Side-chain changes in an antibody Fv against a bacterial polymerase nucleotidyl transferase domain-containing protein

Target sequence: MHPSIERVRPDIEALCARLGVERLELFGSATGPGFDPARSDVDVVVELGRRTSDRFGAYFDLKDGLEQLLGRPVDLVIDDAVVNPYVRRAMDRQRVALYAA

Starting Fv sequence: VH: DVQLQESGPSLVKPSQTLSLTCSVTGDSITSRSWSWIRKFPGNRLEYMGFVTALGNTHYNPSLKSRISITRDTSKNQYYLDLNSVTTEDTATYYCANNGLDYWGQGTLVTVSA VL: DIVLTQSPATLSVTPGNSVSLSCRASQSVLEYLHWYQQKSHESPRLLIKYADELESGIPSRFSGSGSGTDFTLSINSVETEDFGMYFCQQSFSPPPTFGGGTKLEIK

Backbone model:
């Protein structure tokens, strides 16, 4: 995990707890040595369980909060909404946990 | 115990802006997302849009150029502005939290010349 | 947008009998389907969330079932207070959408 992401991990965890997130993970370039903190978007997958009564409010608040904390664009996907097989394969191949409830 | 109450005019003329207020008690409007929903004659419900806890907005694409949702955190209120209304905007307007488990009483707005 | 089709449009029932209301989605919404009751001159009231989870304070005669595209709201032994409109609502894909409703009325 890139140091720029690890630096804000406690704040990410607090945000997830407040929003009722079940699981938050990095995938894609942010998980590997090729991540360029100046240029790369951060790919993130979230599991929003039944504990999250407002799926869309939680999604947008999480996206906005992560972008604020990381200072860069975040590509946030909800795990059970992923239909693209290439995205599914990338997520399954290389994940780094940021939060688990 | 969260309560929501809509207020505003019951009659608006075509081409004008429909403006409504939702007053929230029992929770801070900065603690969650808040939405507007309307019910047309004939019982069709339409989700209009919402404002997040951080103050960002997301609108139904069917309304995107006409709708604005704002808030005043010091008054614990949020607002709907719907521009350029026609008679087809006649409906009962509800405010609600975005989880749609707390609803206001609803206010009928008629758009008529 | 995901279209939710409710049937029947009107359901007449004698109090004490049981009924089932149908909601069909134009594409899968997984379990993200919720049921509301709206009585005359009242706002919508959440009954069932996530297809089958009874909301706190709702009588146990209400239950929900289904997943994907086909969902059912069941009312066991209808009481006179249950008459009114019933709507399903999906929260899987934006924008959230509602069904056209089923009117439950006294036979």
């Amino acid at each position: 995990m890139h140091p720029s992401i690890e630096r804000v991990r406690p704040d990410i965890e607090a945000l997830c707890a407040r929003l009722g997130v079940e699981r938050l993970e990095l995938f894609g370039s942010a998980t590997g040595p090729g991540f360029d903190p100046a240029r790369s978007d951060v790919d993130v997958v979230v599991e929003l369980g039944r504990r999250t009564s407002d799926r869309f409010g939680a999604y947008f608040d999480l996206k906005d909060g992560l972008e604020q904390l990381l200072g860069r664009p975040v590509d946030l996907v909800i795990d059970d909404a992923v239909v693209n097989p290439y995205v599914r394969r990338a997520m399954d191949r290389q994940r780094v946990a940021l939060y688990a409830a | 115990d969260v309560q929501l109450q809509e207020s505003g005019p019951s009659l608006v003329k075509p081409s004008q802006t429909l403006s409504l207020t939702c007053s929230v008690t029992g929770d801070s409007i900065t603690s969650r997302s808040w939405s507007w929903i309307r019910k047309f004659p004939g019982n069709r419900l339409e989700y209009m849009g919402f404002v997040t806890a951080l103050g960002n907005t997301h609108y139904n694409p069917s309304l995107k150029s006409r709708i604005s949702i704002t808030r005043d955190t010091s008054k614990n209120q949020y607002y709907l502005d719907l521009n350029s209304v026609t008679t087809e905007d006649t409906a009962t307007y509800y405010c609600a939290n975005n989880g749609l488990d707390y609803w206001g009483q609803g206010t009928l707005v008629t758009v008529s010349a | 947008d995901i279209v939710l089709t409710q049937s029947p449009a009107t359901l007449s029932v004698t109090p004490g009998n049981s009924v089932s209301l149908s909601c069909r989605a134009s594409q899968s919404v997984l379990e993200y389907l919720h049921w509301y009751q709206q009585k005359s001159h009242e706002s919508p009231r959440l009954l069932i969330k996530y297809a089958d989870e009874l909301e706190s304070g709702i009588p146990s005669r209400f239950s929900g079932s289904g997943s994907g595209t086909d969902f059912t709201l069941s009312i066991n032994s209808v009481e006179t207070e249950d008459f009114g409109m019933y709507f399903c609502q999906q929260s899987f894909s934006p924008p959230p959408t509602f069904g056209g409703g089923t009117k439950l009325e006294i036979k």

Residues are numbered sequentially along each chain, not by an antibody convention. HC and LC mark the binder's heavy and light chains, and residues without a prefix belong to the target. All structures and binding outcomes were computed, and none was measured in the laboratory.

The site comprised the G49–D54 loop, the helix that follows it (R55, F56, G57, F60, D61, D64), and nearby helical residues including D80 and A81. In the starting model, the HC lay along the helix, with HC F50 against F56, G57 and F60. The LC met the loop, R55, F56, D80 and A81. Each variant was built from and compared with the baseline, the best design up to that point.

(1) For HC S33Q with LC Y32T, the predicted effect on binding was strongly unfavorable. No reliable placement on the target emerged, so the new contacts were unknown. HC S33 had sat at the edge of D54, G57 and D61, while LC Y32 had contacted and hydrogen-bonded to R55 and D80. Crowding by glutamine or loss of the tyrosine's reach could have been responsible.

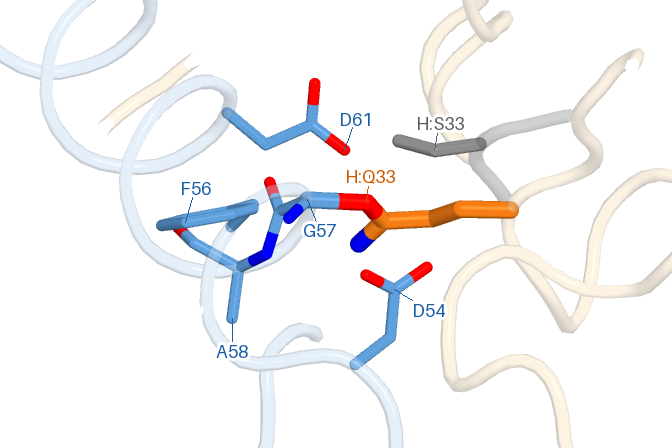
HC S33Q near D54, G57 and D61, with the old side chain gray, the new one orange and target residues blue. In every panel, a dashed line is a polar contact in that particular model; some don't hold up in repeat predictions, and the text doesn't count them.

(2) Following HC N56V, the modelled complex was more stable. In CDR-H2, asparagine had hydrogen-bonded to D64, whereas valine simply rested against it. HC T52 also gained contact with G57, and the LC F92 backbone bonded to R55. A compact nonpolar group may have suited this helix face better than an amide, which is costly to strip of water. This variant became the baseline.

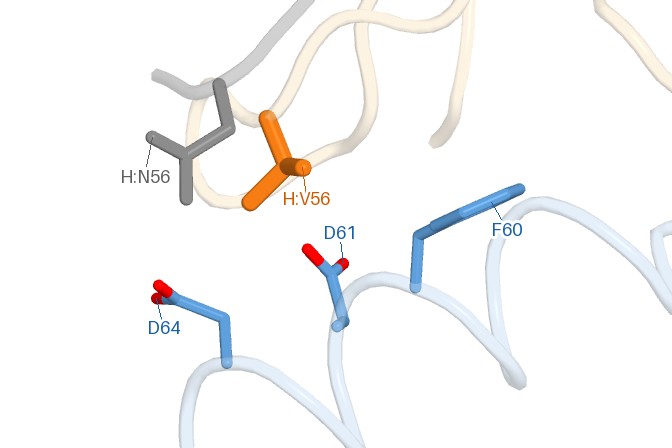
HC N56V with F60, D61 and D64.

(3) Per the model, HC V56A with LC E31L probably impaired recognition of the target. Alanine scarcely reached D64, and HC T52 lost G57. In CDR-L1, leucine only grazed R50, which glutamate had lain against. Either the smaller HC side chain or the missing negative charge beside an arginine could explain the loss.

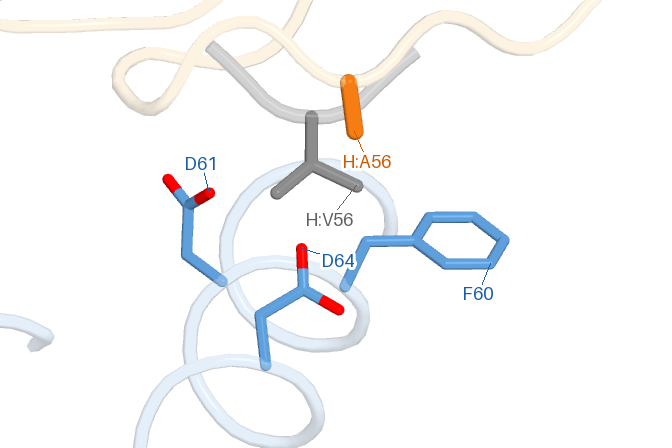
HC V56A with F60, D61 and D64.

(4) For HC H58E with HC G99V, the computed verdict was favorable. Glutamate kept the histidine's contact with F60. In CDR-H3, valine lay against D54 where glycine had only brushed S53, although HC N98 lost some contact with D54. LC Y32 exchanged its hydrogen bonds to R55 and D80 for bonds to the G49 and R51 backbone, and LC E31 reached R51. Closer engagement of the loop may have helped, but neither change was tested alone. Both entered the baseline.

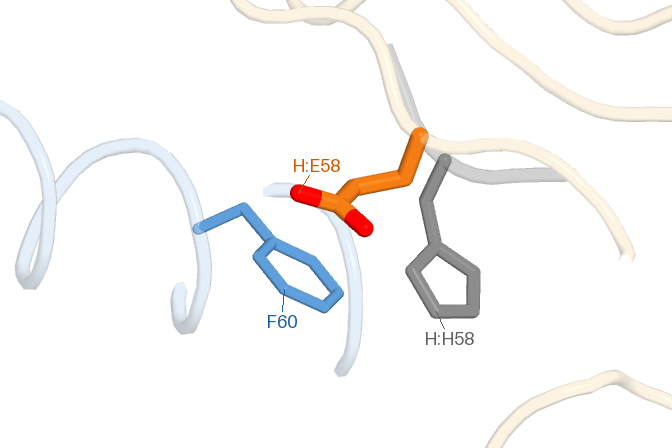
HC H58E beside F60.

(5) Adding LC Y32I and LC Y50Q was expected to weaken binding. Both tyrosines had lain against R51 and hydrogen-bonded to the loop backbone. Isoleucine, which has no hydroxyl, retained only contact with R55, and glutamine made no lasting contact. LC E31 also lost its salt bridge to R51, suggesting that the LC's hold on the loop had loosened more broadly.

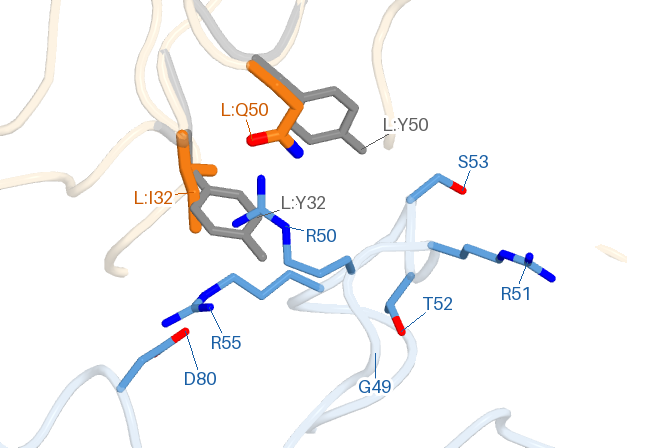
LC Y32I and LC Y50Q with the G49–S53 stretch, R55 and D80.

(6) The predicted effect of HC A53S was essentially null. Serine formed a hydrogen bond to D61, which alanine had only skimmed. The bond may have done little more than replace bonds to water, and the baseline kept alanine.

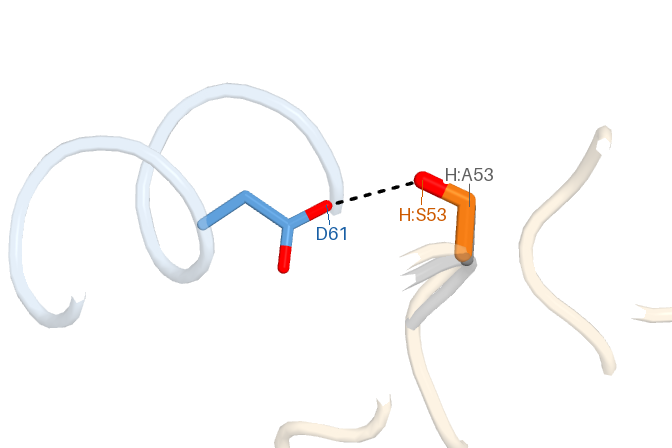
HC A53S beside D61.

(7) Following HC S33N, LC S91R and LC F92Y, the modelled complex was less stable. Asparagine preserved the serine's bond to D54, and arginine added contact with F56. Tyrosine kept A81 and the backbone bond to R55 but lost the phenylalanine's close fit against R55 and D80. LC Y32 also lost bonds to the loop. Placing a positive charge near R55 may have contributed.

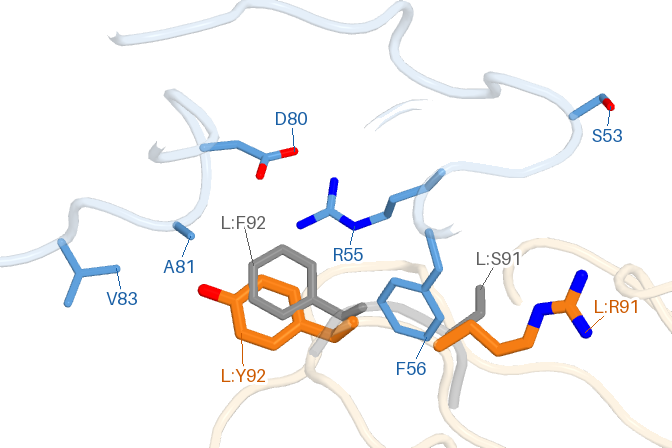
LC F92Y and LC S91R with R55, F56, D80 and A81.

(8) Per the model, HC S31R probably left recognition intact. Neither serine nor arginine at this CDR-H1 position made persistent contact with the target, so the added charge apparently had no partner. The baseline was unchanged.

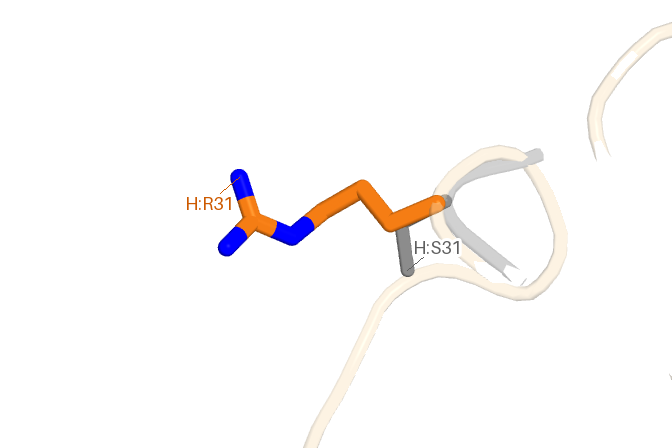
HC S31R, with no target residue near enough to be drawn.

(9) For LC E31D, LC Y50A and LC F92M together, the computed verdict was unfavorable. Glutamate had formed salt bridges with R50 and R51, but the shorter aspartate engaged neither. Alanine gave up the tyrosine's loop contacts, and methionine fitted against A81 but no longer against R55 and D80. LC Y32 reverted to bonding with R55 and D80. Retaining the negative charge was apparently insufficient in this combination.

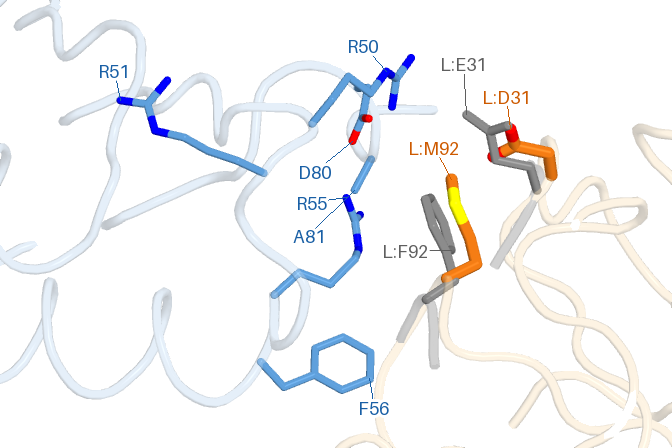
LC F92M and LC E31D with R50, R51, R55, D80 and A81.

(10) Adding HC A53S, LC P94Y and LC P96A was expected to tighten binding. In CDR-L3, tyrosine covered both F56 and F60, where proline had met only F56, while alanine largely withdrew from F56. Serine only skimmed D61 this time. Because HC A53S alone had been neutral, the gain probably came from the LC pair, plausibly through wider aromatic contact. All three changes entered the baseline.

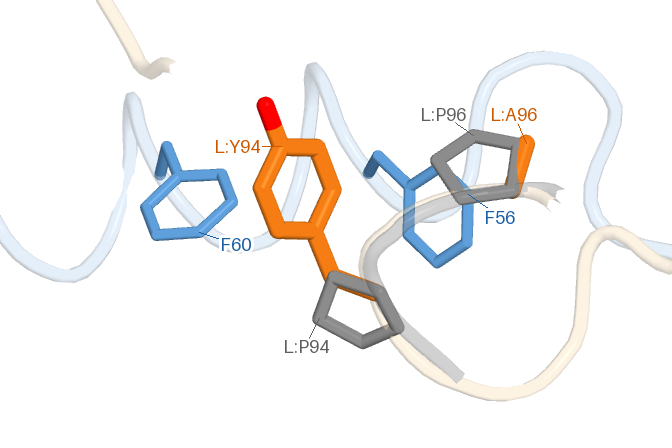
LC P94Y and LC P96A with F56 and F60.

(11) The predicted effect of HC L54F with HC V99Y was unfavorable. Phenylalanine kept the leucine's contacts with R18 and D61 and extended to L15 and L19. Tyrosine, however, lay against S53 instead of D54, and LC Y32 lost its bonds to the R51 and T52 backbone. Extra bulk in CDR-H3 may have disturbed the loop, outweighing any benefit from the added contacts.

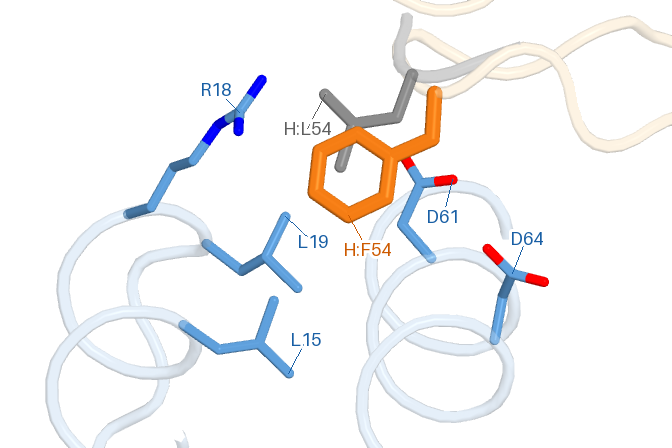
HC L54F with L15, R18, L19 and D61.

(12) Following LC Y94R, the modelled complex was less stable. Arginine still touched F56 and F60, so the contacts alone did not explain the result. A flexible, charged side chain probably matched these phenylalanines less well than an aromatic ring did.

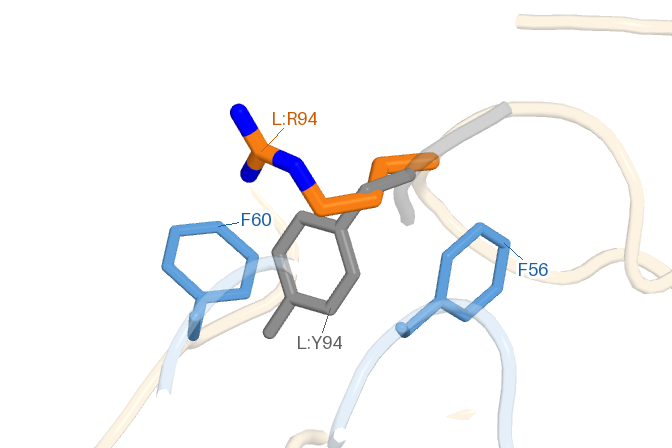
LC Y94R with F56 and F60.

(13) Per the model, HC L54S, HC V56S and LC F92R probably impaired recognition severely. The serines hydrogen-bonded to D61 and D64, respectively, but surrendered the nonpolar contacts of leucine and valine, including that with R18. Arginine bonded to the D80 backbone and kept A81, yet lost the phenylalanine's interactions with R55. The new polar bonds apparently could not compensate for the hydrophobic surface removed.

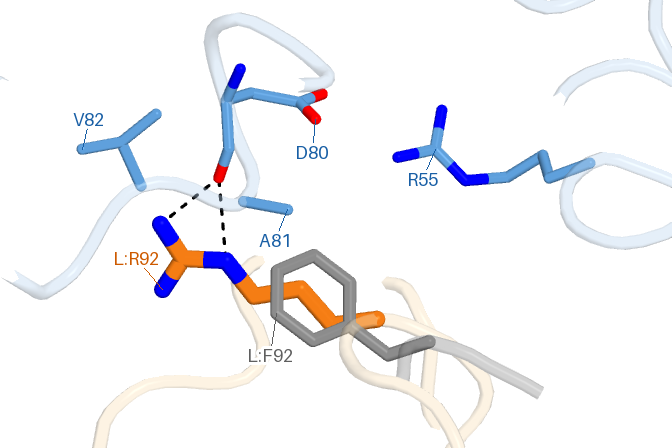
LC F92R with R55, D80, A81 and V82.

(14) For LC Y32R, LC D52N and LC Y94I together, the computed verdict was strongly unfavorable. Arginine replaced the tyrosine's loop bonds with a bond to the L48 backbone and brought its charge close to R55. Asparagine lost the aspartate's salt bridge to R51, while isoleucine still met F56 and F60. Making the LC more positive opposite these arginines was a likely cause.

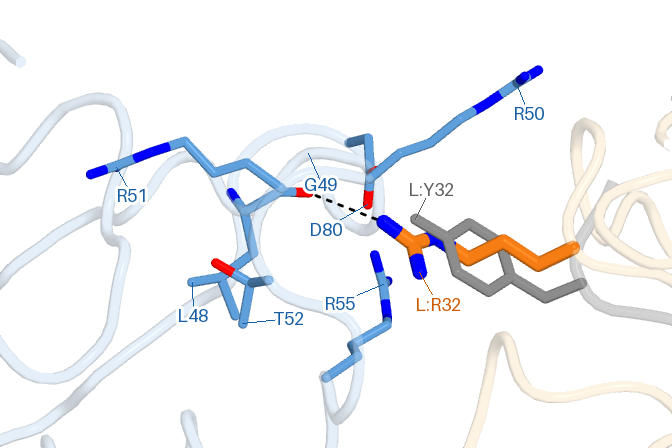
LC Y32R with the L48–T52 stretch, R55 and D80.

(15) Adding LC Y94W was expected to make little difference to binding. Tryptophan covered F56 and F60 as tyrosine had, with small contact shifts in the HC. Together with variant 12, this suggested that aromatic character mattered here more than ring size or the hydroxyl. The baseline kept tyrosine.

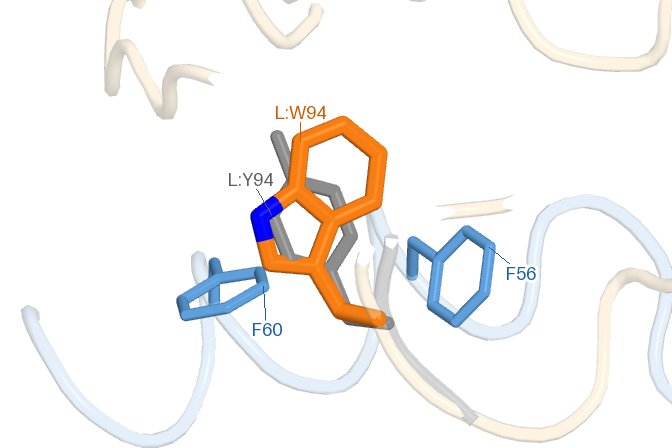
LC Y94W with F56 and F60.

(16) The predicted effect of HC F50Y with LC E53R was strongly unfavorable, and the model could not settle on a binding mode. HC F50 had covered F56, G57 and F60, a nonpolar patch that might not accommodate a hydroxyl. LC E53 had formed a salt bridge with R51, which arginine would be expected to repel. Neither explanation could be singled out.

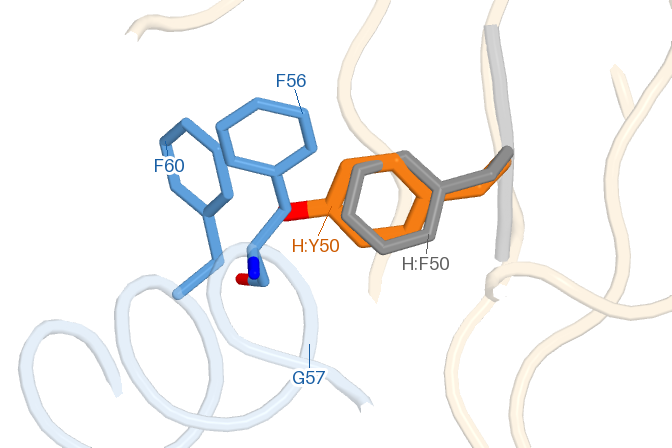
HC F50Y, laid onto the baseline pose, with F56, G57 and F60.

(17) Following HC T52P and LC E31W, the modelled complex was less stable. Proline, which cannot donate a hydrogen bond, lost the threonine's bond to D61 and only grazed the helix. Tryptophan lay against R50 but forfeited the salt bridges to R50 and R51, and LC Y32 again lost loop bonds. Both chains thus appeared to lose polar anchors.

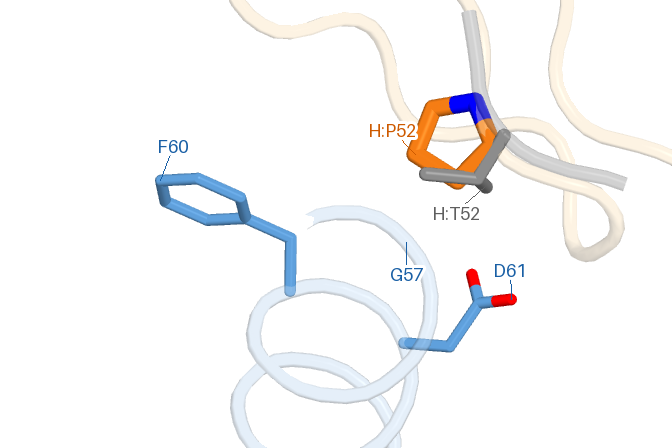
HC T52P with G57, F60 and D61.

(18) Per the model, LC Y50R, LC S91V and LC Y94Q probably impaired recognition severely. Arginine kept the bond to the T52 backbone but left R51 and came close to the like-charged R50. Valine gained contact with F56, and glutamine still touched F56 and F60, though without an aromatic ring. Charge repulsion and loss of both tyrosines plausibly contributed.

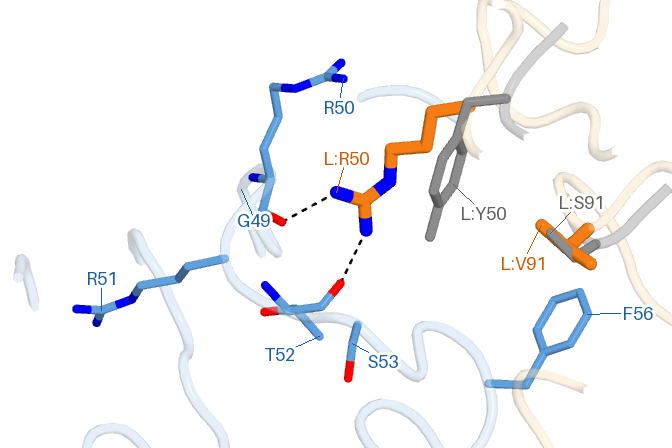
LC Y50R and LC S91V with the G49–S53 stretch and F56.

Variant 10 was the best overall, carrying HC A53S, HC N56V, HC H58E, HC G99V, LC P94Y and LC P96A. It was predicted to bind far better than the starting design, with a confidently modelled interface.

Final Fv sequence: VH: DVQLQESGPSLVKPSQTLSLTCSVTGDSITSRSWSWIRKFPGNRLEYMGFVTSLGVTEYNPSLKSRISITRDTSKNQYYLDLNSVTTEDTATYYCANNVLDYWGQGTLVTVSA VL: DIVLTQSPATLSVTPGNSVSLSCRASQSVLEYLHWYQQKSHESPRLLIKYADELESGIPSRFSGSGSGTDFTLSINSVETEDFGMYFCQQSFSYPATFGGGTKLEIK

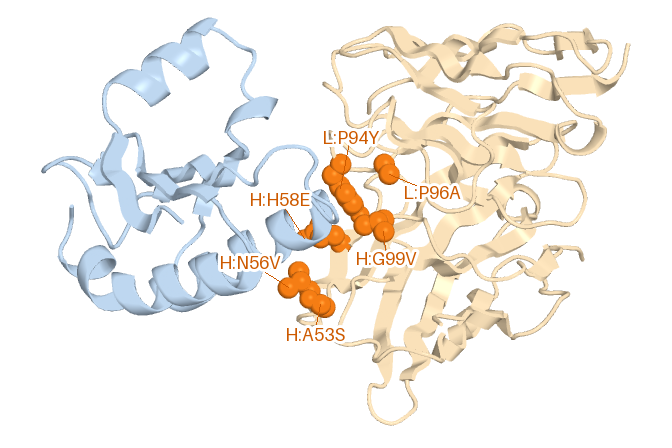
The final complex, with the target pale blue, the binder pale orange and side chains that differ from the start as orange spheres.

Many positions were changed only in combination, so their individual roles remained inferred. The predictions favored aromatic cover for F56 and F60, from HC F50 and tyrosine or tryptophan at LC 94, with LC F92 against R55, D80 and A81. At the loop, they favored tyrosines at LC 32 and LC 50 to bond with the backbone, and acidic LC E31, LC D52 and LC E53 opposite the R50/R51 pair. Around D54, D61 and D64, they favored small hydrogen-bonding residues (HC S33, HC T52, HC N98) alongside aliphatic ones (HC L54, HC V56, HC V99). They disfavored positive charge near R50, R51 or R55, arginine at LC 94, removal of the loop-binding tyrosines, and trading nonpolar contact for hydrogen bonds to the helix's aspartates.